Mutating a minibinder against a cupin protein

The starting design is a helical minibinder of 64 residues that sits against the loops and strands of a cupin type-2 domain-containing protein from Eubacteriales. All structures and outcomes here are computed predictions, unverified by experiment.

Target sequence: MNGEHIDMAQMPWTQIKPGADRITIHGEKCSAVLNRIVFGFPDYYHKHTNEQISYIVSGSCDFTVGELTYHAGQGDFIVIPSDTVHNATVTDPAGCTMLDIFSPRREEFPAGNPGWNAGNGV

Starting binder: VPSEYEKYMDEDQLELARIAGYSPEEMARLVRQGRGMEVAERALRRNPNDPKLKEIKRVWLLGP

Predicted starting complex, target first:
């Protein structure tokens, strides 16, 4: 795979469920995923084998990792080890946008970027 | 303790629980443990061609 420039202004948000939108960018070994979640979105505690680092782009949430809950705001990072149950409950009435980095790639997410396995239309 | 999480479940999670044979309280505990996918899979084994259940399972498959 060659390098790729992605103009985010041209990337459509994909609705995962009402109140949860996503843009997925796959690299060779990791994924960068934007999640935009409304205030009042239900809790969907889950886990996966991918290690995850979440960065709060805007808004705030109560981010639960295992048994601990952190109040996280814009500019904060949360590290989520492999196979660790987690959930983010939005606390800002305007919603919360998070950048989630996964390693290895979250292959179950369709790629938003055209250059990597072009899930759009393929 | 688990009951405090029930208020953050939606109708889809409650429907999965009902079909899979769990009470709302049991579902809240299973979800908090990260086992929502197991519940969805059990519900689908009981109703394998239900497109609504497949969509609800997708939410866990695609969890961030």
């Amino acid at each position: 795979m060659n390098g790729e420039h992605i103009d985010m202004a041209q990337m459509p948000w994909t609705q995962i469920k009402p109140g949860a939108d996503r843009i997925t960018i796959h690299g060779e070994k990791c994924s960068a995923v934007l999640n935009r979640i409304v205030f009042g979105f239900p809790d969907y505690y889950h886990k996966h084998t991918n290690e995850q680092i979440s960065y709060i782009v805007s808004g705030s949430c109560d981010f639960t990792v295992g048994e601990l809950t952190y109040h996280a705001g814009q500019g904060d990072f949360i590290v989520i080890p492999s196979d660790t149950v987690h959930n983010a409950t939005v606390t800002d009435p305007a919603g919360c946008t998070m950048l989630d980095i996964f390693s290895p790639r979250r292959e179950e997410f369709p790629a938003g970027n055209p250059g990597w396995n072009a899930g759009n239309g393929v | 303790v688990p009951s405090e999480y029930e208020k953050y479940m939606d109708e889809d999670q409650l429907e999965l629980a009902r079909i899979a044979g769990y009470s709302p309280e049991e579902m809240a505990r299973l979800v908090r443990q990260g086992r929502g996918m197991e519940v969805a899979e059990r519900a689908l084994r009981r109703n394998p061609n239900d497109p609504k259940l497949k969509e609800i399972k997708r939410v866990w498959l695609l969890g961030p």

Binder residues D10, Q13, V59 and W60 gather around target Y44, while binder V31 and R32 rest on target Y45. The binder's tail, L61 to P64, makes backbone hydrogen bonds with target arginines and histidines. Each design is compared with the template, meaning the best design so far. Residues belong to the binder unless marked as the target's.

Problem: D10 forms a salt bridge with target K17 and touches target P42 and Y44. R58 hydrogen-bonds to the backbone of target I16, and the P64 backbone to target H46, H48 and H86. Does D10W+R58V+P64Y hurt binding?

Solution: Yes, it hurts predicted binding. The pose shifts, and W10 and V58 find no steady partners. Y64 lies against target I37, H46 and A88, which apparently cannot repay the lost polar contacts.

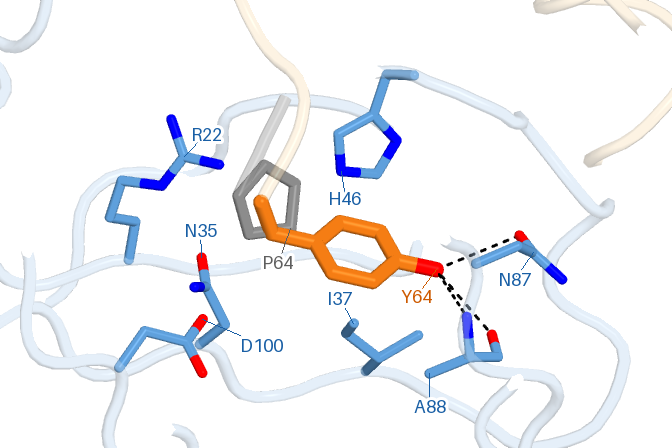
P64Y near target I37, H46 and A88, with the old side chain gray, the new one orange and target residues blue. These views use one predicted model apiece and draw its polar contacts as dashes; the text follows the consensus of the predictions, so the two can differ.

Problem: V31 and R32 lean on target Y45, R32 also pairs with target E67, and P64 meets the target histidines. Does V31T+R32M+P64G give the target a stronger partner?

Solution: No, a far weaker one is predicted, and the binder cannot be placed reliably. A lost salt bridge and a floppier tail may both contribute.

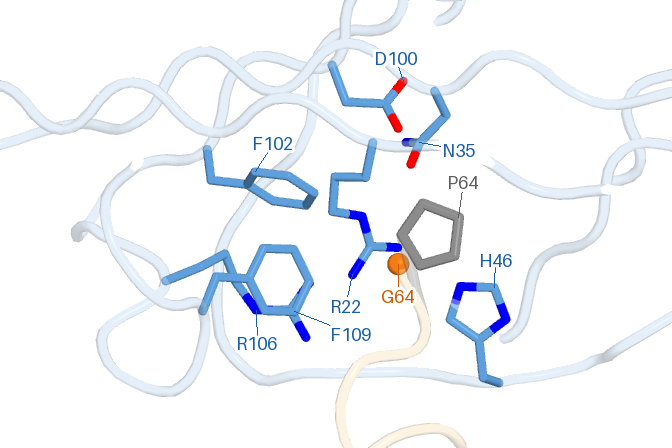
P64G near target R22, N35 and H46.

Problem: Q13 hydrogen-bonds to the backbone of target D43 and lies against target Y44. With Q13Y, does the binder become less sticky?

Solution: Yes, far less sticky in the model, which finds no trustworthy arrangement. A bulky ring probably cannot reproduce the slim amide's bond to the target backbone.

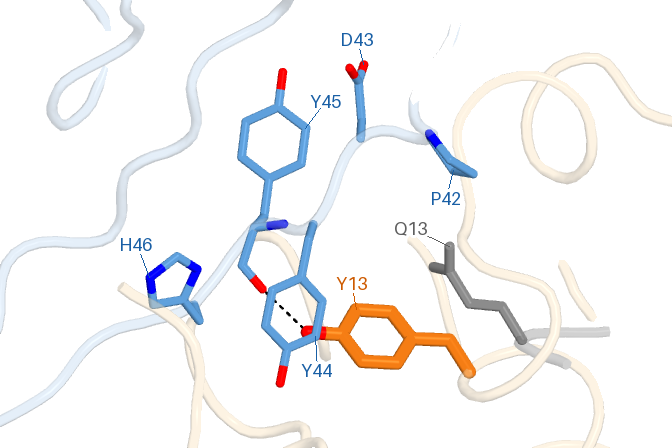
Q13Y beside target D43 and Y44.

Problem: D10 pairs with target K17, Q33 grazes target V85, and L62 nestles among target I16, E108 and F109. Gain, loss or no change from D10Y+Q33F+L62V?

Solution: A large predicted loss, leaving the binder's position uncertain. Removing the charge and shortening the leucine are plausible causes, but this design cannot separate them.

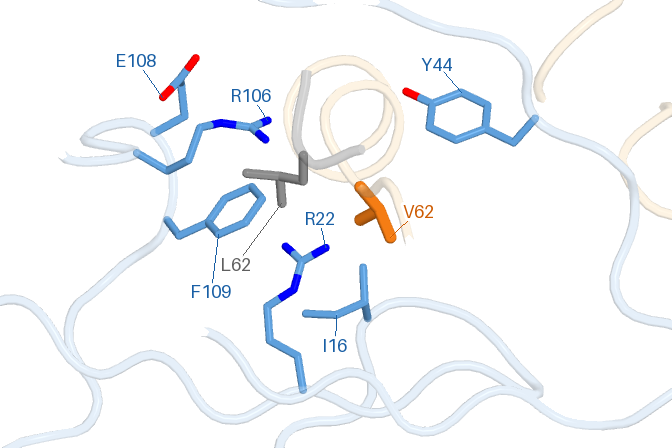
L62V among target I16, E108 and F109.

Problem: P64 ends the chain, with its backbone bonded to target H46, H48 and H86. Does P64I hurt binding?

Solution: Yes, modelled binding weakens. I64 touches target I37 and F41 but keeps only the bond to target H46, and G63 loses its bond to target R106. Proline's ring may hold the chain end in the shape these bonds need.

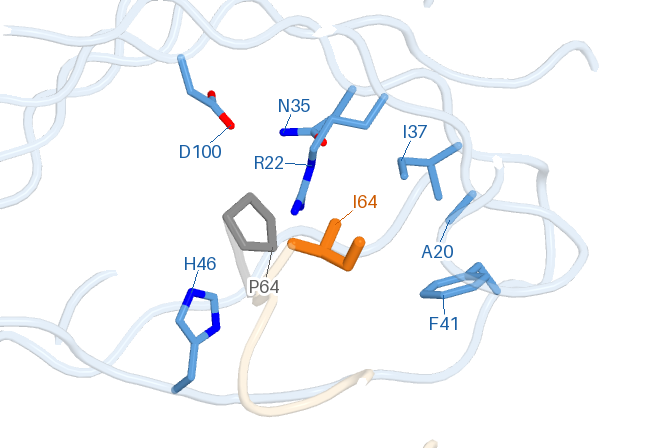
P64I near target I37, F41 and H46.

Problem: D12 forms a salt bridge with target K17, Q13 meets target D43 and Y44, and L62 touches target I16, E108 and F109. Does D12S+Q13D+L62I make a stronger partner than the template?

Solution: No, the computed partner is far weaker and has no dependable placement. Serine drops a charge, aspartate lacks glutamine's hydrogen-bond donor, and isoleucine branches closer to the backbone. Any of these could matter.

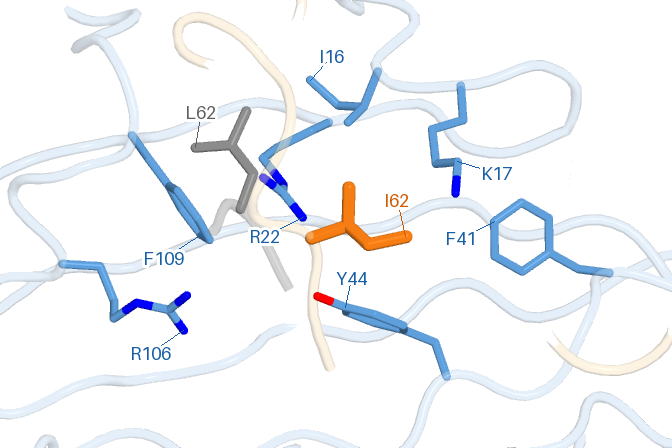
L62I near target I16, R22 and F109.

Problem: L61 bonds to target R106 through its backbone. Is the L61Y design less sticky toward the target?

Solution: Yes, it is predicted to be less sticky. Y61 keeps that bond and adds contact with target E108, so the contacts do not explain the decline.

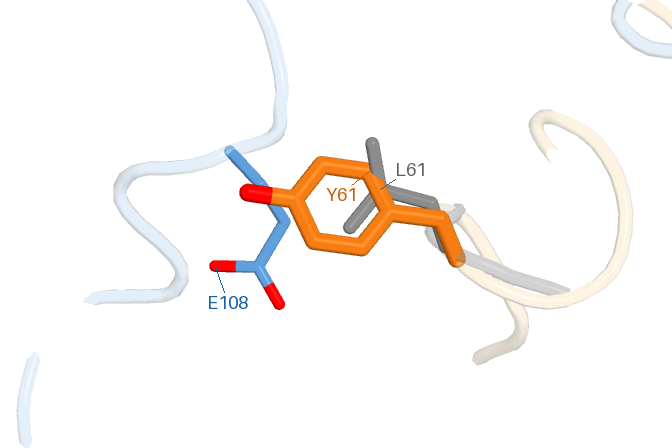
L61Y beside target E108.

Problem: G63 has a backbone hydrogen bond to target R106. Gain, loss or no change from G63M?

Solution: A predicted gain, and this design becomes the template. M63 settles against target F41, Y44 and H46, keeps the old bond and adds a backbone bond to target H46. P64 gains contact with target N35 and loses its bond to target H48. The flexible, nonpolar methionine probably fills an aromatic-lined space that glycine leaves empty.

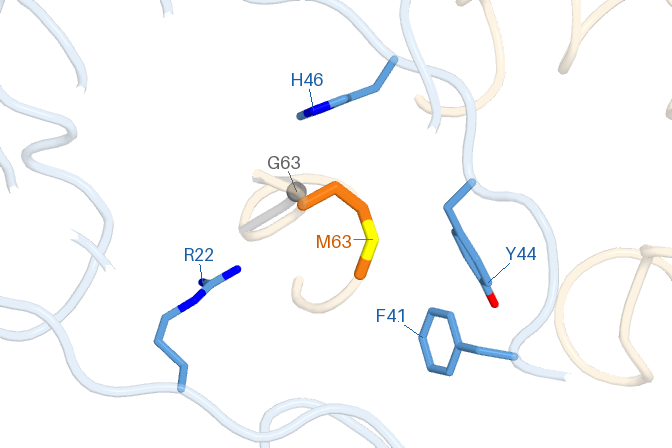
G63M among target F41, Y44 and H46.

Problem: In this template Y5 has no steady contact, Y8 pairs backbone to backbone with target D43, and R32 engages target Y45, G66 and E67. Does Y5F+Y8L+R32P hurt binding?

Solution: Yes, predicted binding suffers greatly. L8 keeps the backbone pairing and touches target G40, F41 and P42, while P32 retains only target Y45. Proline removes polar contacts and may distort its helix, though its share of the blame is untested.

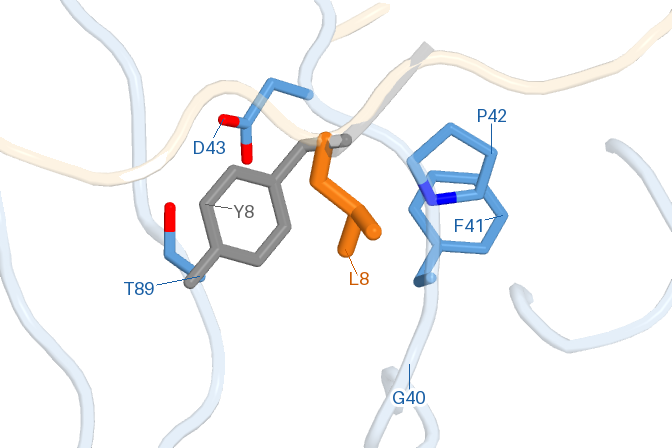
Y8L beside target G40, F41, P42 and D43.

Problem: V1 begins the chain and has no lasting contact with the target. Does V1S give the target a stronger partner?

Solution: Yes, a stronger one is predicted, and S1 joins the template. Serine makes no steady contact either, so the interface offers no explanation.

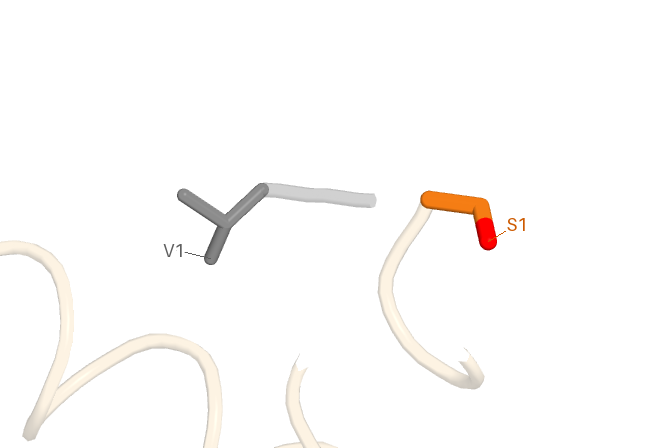
V1S, with the old binder laid onto the new pose and no target residue close enough to draw.

Problem: D12, in the second helix, pairs with target K17, while A20 and S23 have no steady target partners. With D12E+A20E+S23T, does the binder become less sticky?

Solution: No, it becomes stickier in the model, and all three mutations carry forward. E12 keeps the salt bridge, E20 and T23 remain unengaged, and W60 gains a backbone bond to target H46. Glutamate's reach or its liking for helices may help, but no single mutation can be credited.

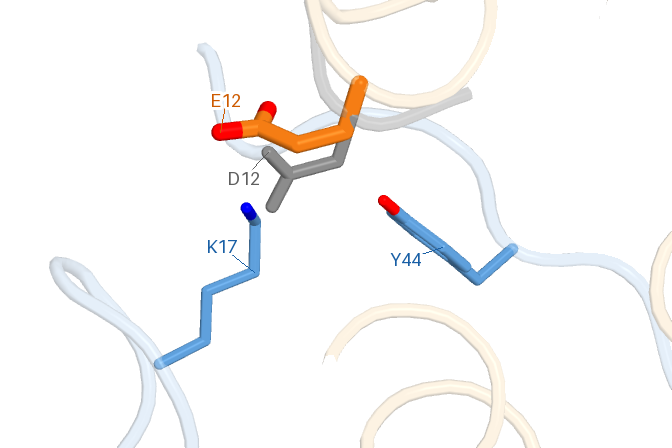
D12E near target K17 and Y44.

Problem: M63 lies against target F41, Y44 and H46. Gain, loss or no change from M63W?

Solution: A large computed loss. W63 keeps those contacts and reaches target A20, and P64 adds bonds to target H48 and Q52, but L62 comes away from target I16. The rigid, larger ring may dislodge its neighbor, at a cost the extra contacts do not cover.

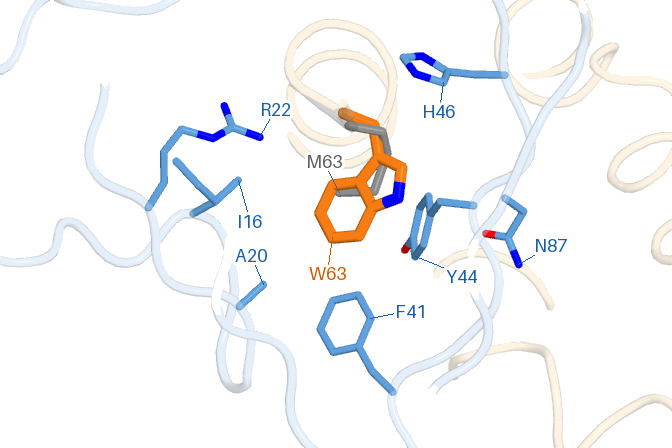
M63W among target A20, F41, Y44 and H46.

Problem: P64 now touches target N35 and bonds to target H46 and H86. Does P64E hurt binding?

Solution: Yes, expected binding falls sharply. E64 touches target H46 and bonds to target R106, but its histidine bonds vanish, as does the bond from W60 to target H46. Again, proline's shape seems to position the tail.

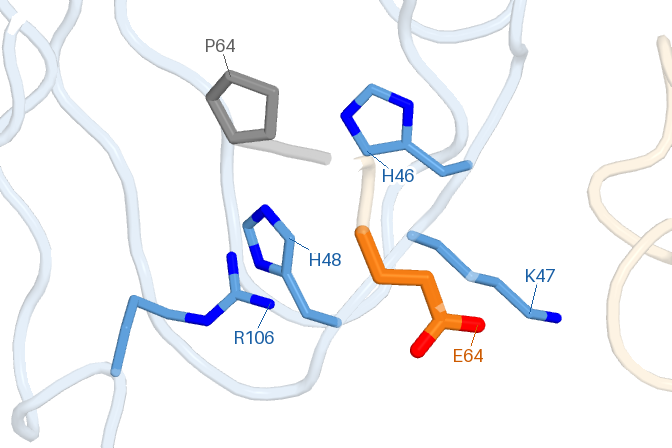
P64E near target H46, H48 and R106, with the old binder laid onto the new pose.

Problem: L61, in the last helix, offers its backbone to target R106. Does L61E make a stronger partner than the template?

Solution: No, an equivalent one is predicted, so leucine stays. E61 keeps the bond, presumably because it does not involve the side chain.

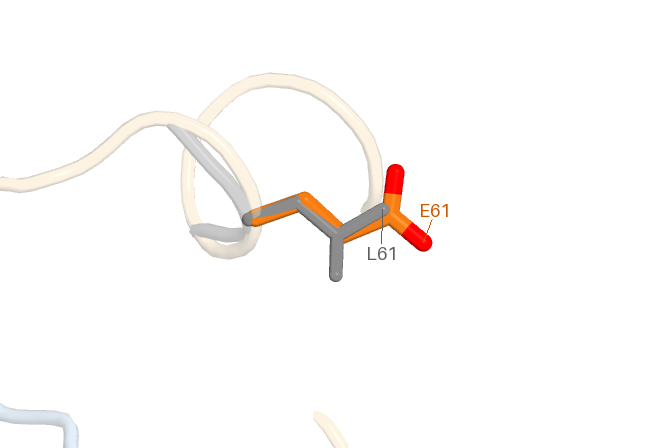
L61E, with no target residue close enough to draw.

Problem: Binder R46, in the fourth helix, has no steady contact with the target. Does R46K leave the binder less sticky?

Solution: No, it is about equally sticky in the model, and the template stands. Lysine keeps the charge and likewise stays off the interface.

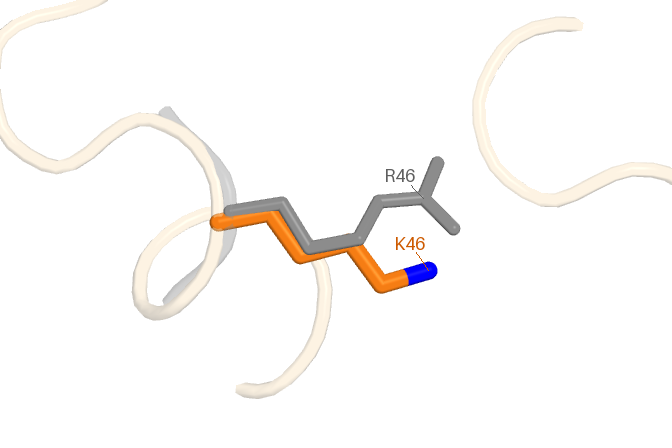
R46K, with no target residue near enough to show.

Problem: L61 still bonds to target R106, in a template that now includes M63. Gain, loss or no change from L61Y in this setting?

Solution: Essentially no predicted change, and it is not kept. Y61 again holds the bond and touches target E108. Its earlier penalty appears to depend on the surrounding sequence.

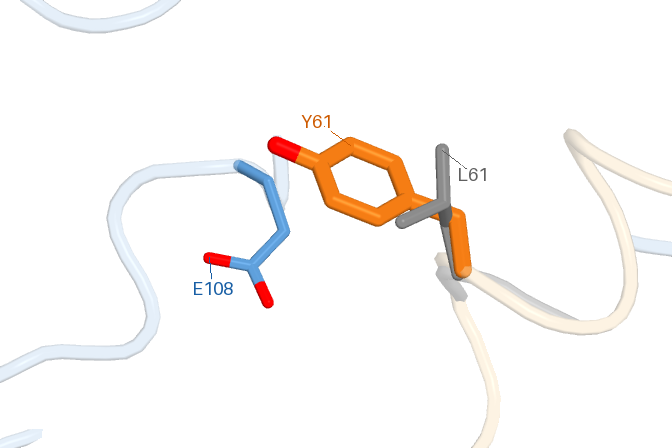
L61Y next to target E108.

Problem: E55, in the last helix, only brushes target I16. Does E55A hurt binding?

Solution: No, predicted binding is essentially unchanged, and the template keeps E55. A55 has no steady contact, and R58 loses its bond to the backbone of target I16, suggesting that this bond contributes little.

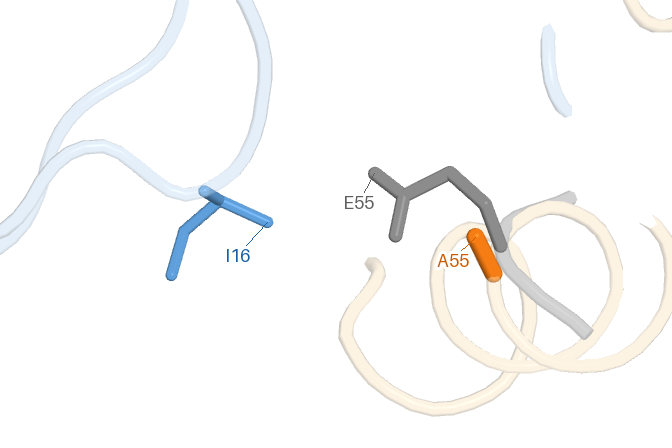
E55A near target I16.

Problem: G34 sits in a loop, just skimming target Y45, H46 and V85. Does G34F give the target a stronger partner?

Solution: No, a much weaker one is expected. F34 presses on target H46, K47 and V85, but V31 leaves target Y45, and both W60 and M63 lose their bonds to target H46. The ring probably wedges the surfaces apart.

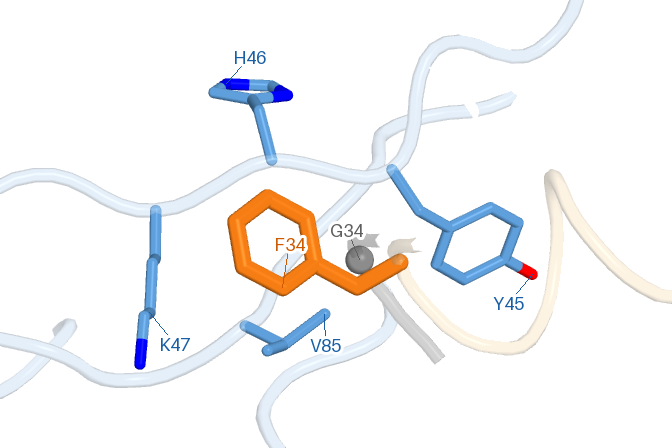
G34F beside target Y45, H46, K47 and V85.

Problem: M9, in the loop between Y8 and D10, makes only glancing contact with target P42. With M9E, does the binder become less sticky?

Solution: Yes, it is predicted to be far less sticky. E9 has no steady partner, Y8 loses its backbone pairing with target D43 and its contact with target T89, and D10 no longer rests against target Y44. Methionine may brace this loop for its neighbors.

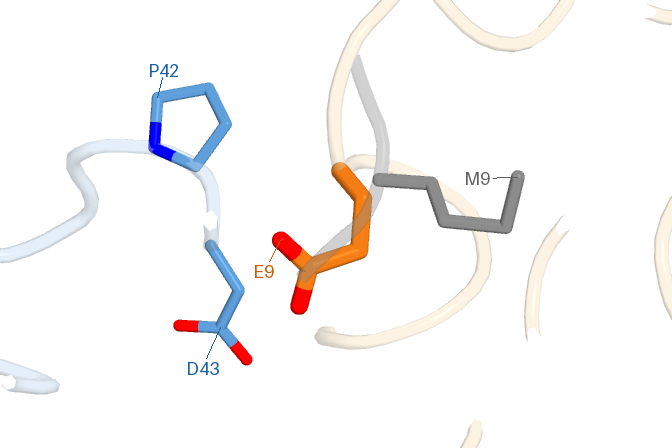
M9E near target P42 and D43.

The best design is V1S+D12E+A20E+S23T+G63M, predicted to bind far better than the starting design, with a confidently modelled interface.

Final binder: SPSEYEKYMDEEQLELARIEGYTPEEMARLVRQGRGMEVAERALRRNPNDPKLKEIKRVWLLMP

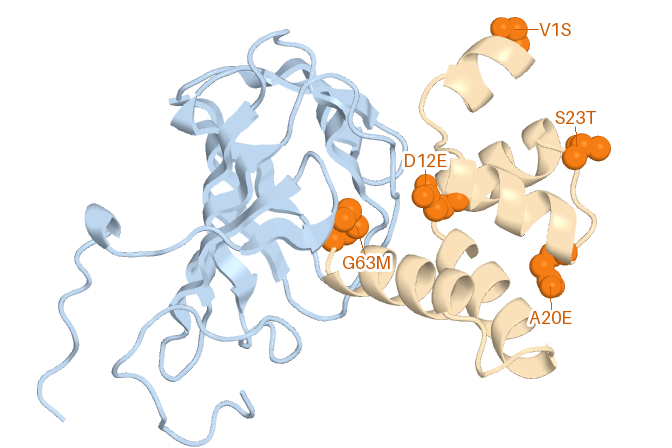
The whole final complex, with the target pale blue, the binder pale orange and side chains that differ from the start as orange spheres.

The predictions favor a binder that surrounds the target loop from F41 to H46 and anchors its tail beside it. In the tail they favor leucine at 62 against target I16 and F109, a flexible nonpolar methionine at 63 among the target's aromatic rings, and proline at 64 presenting its backbone to the target histidines. Elsewhere they favor acidic side chains at 10 and 12 for target K17, glutamine at 13 for the backbone of target D43, and methionine at 9. Y8, V31, R32, V59 and W60 complete the modelled grip, though none is tested alone.

The predictions argue against large rings at 13, 34 and 63, glutamate at 9, and replacing P64. Positions 46, 55 and 61 tolerate the mutations tried in the final template without benefit. Added bulk tends to be disfavored where it costs existing backbone bonds or a neighbor's packing.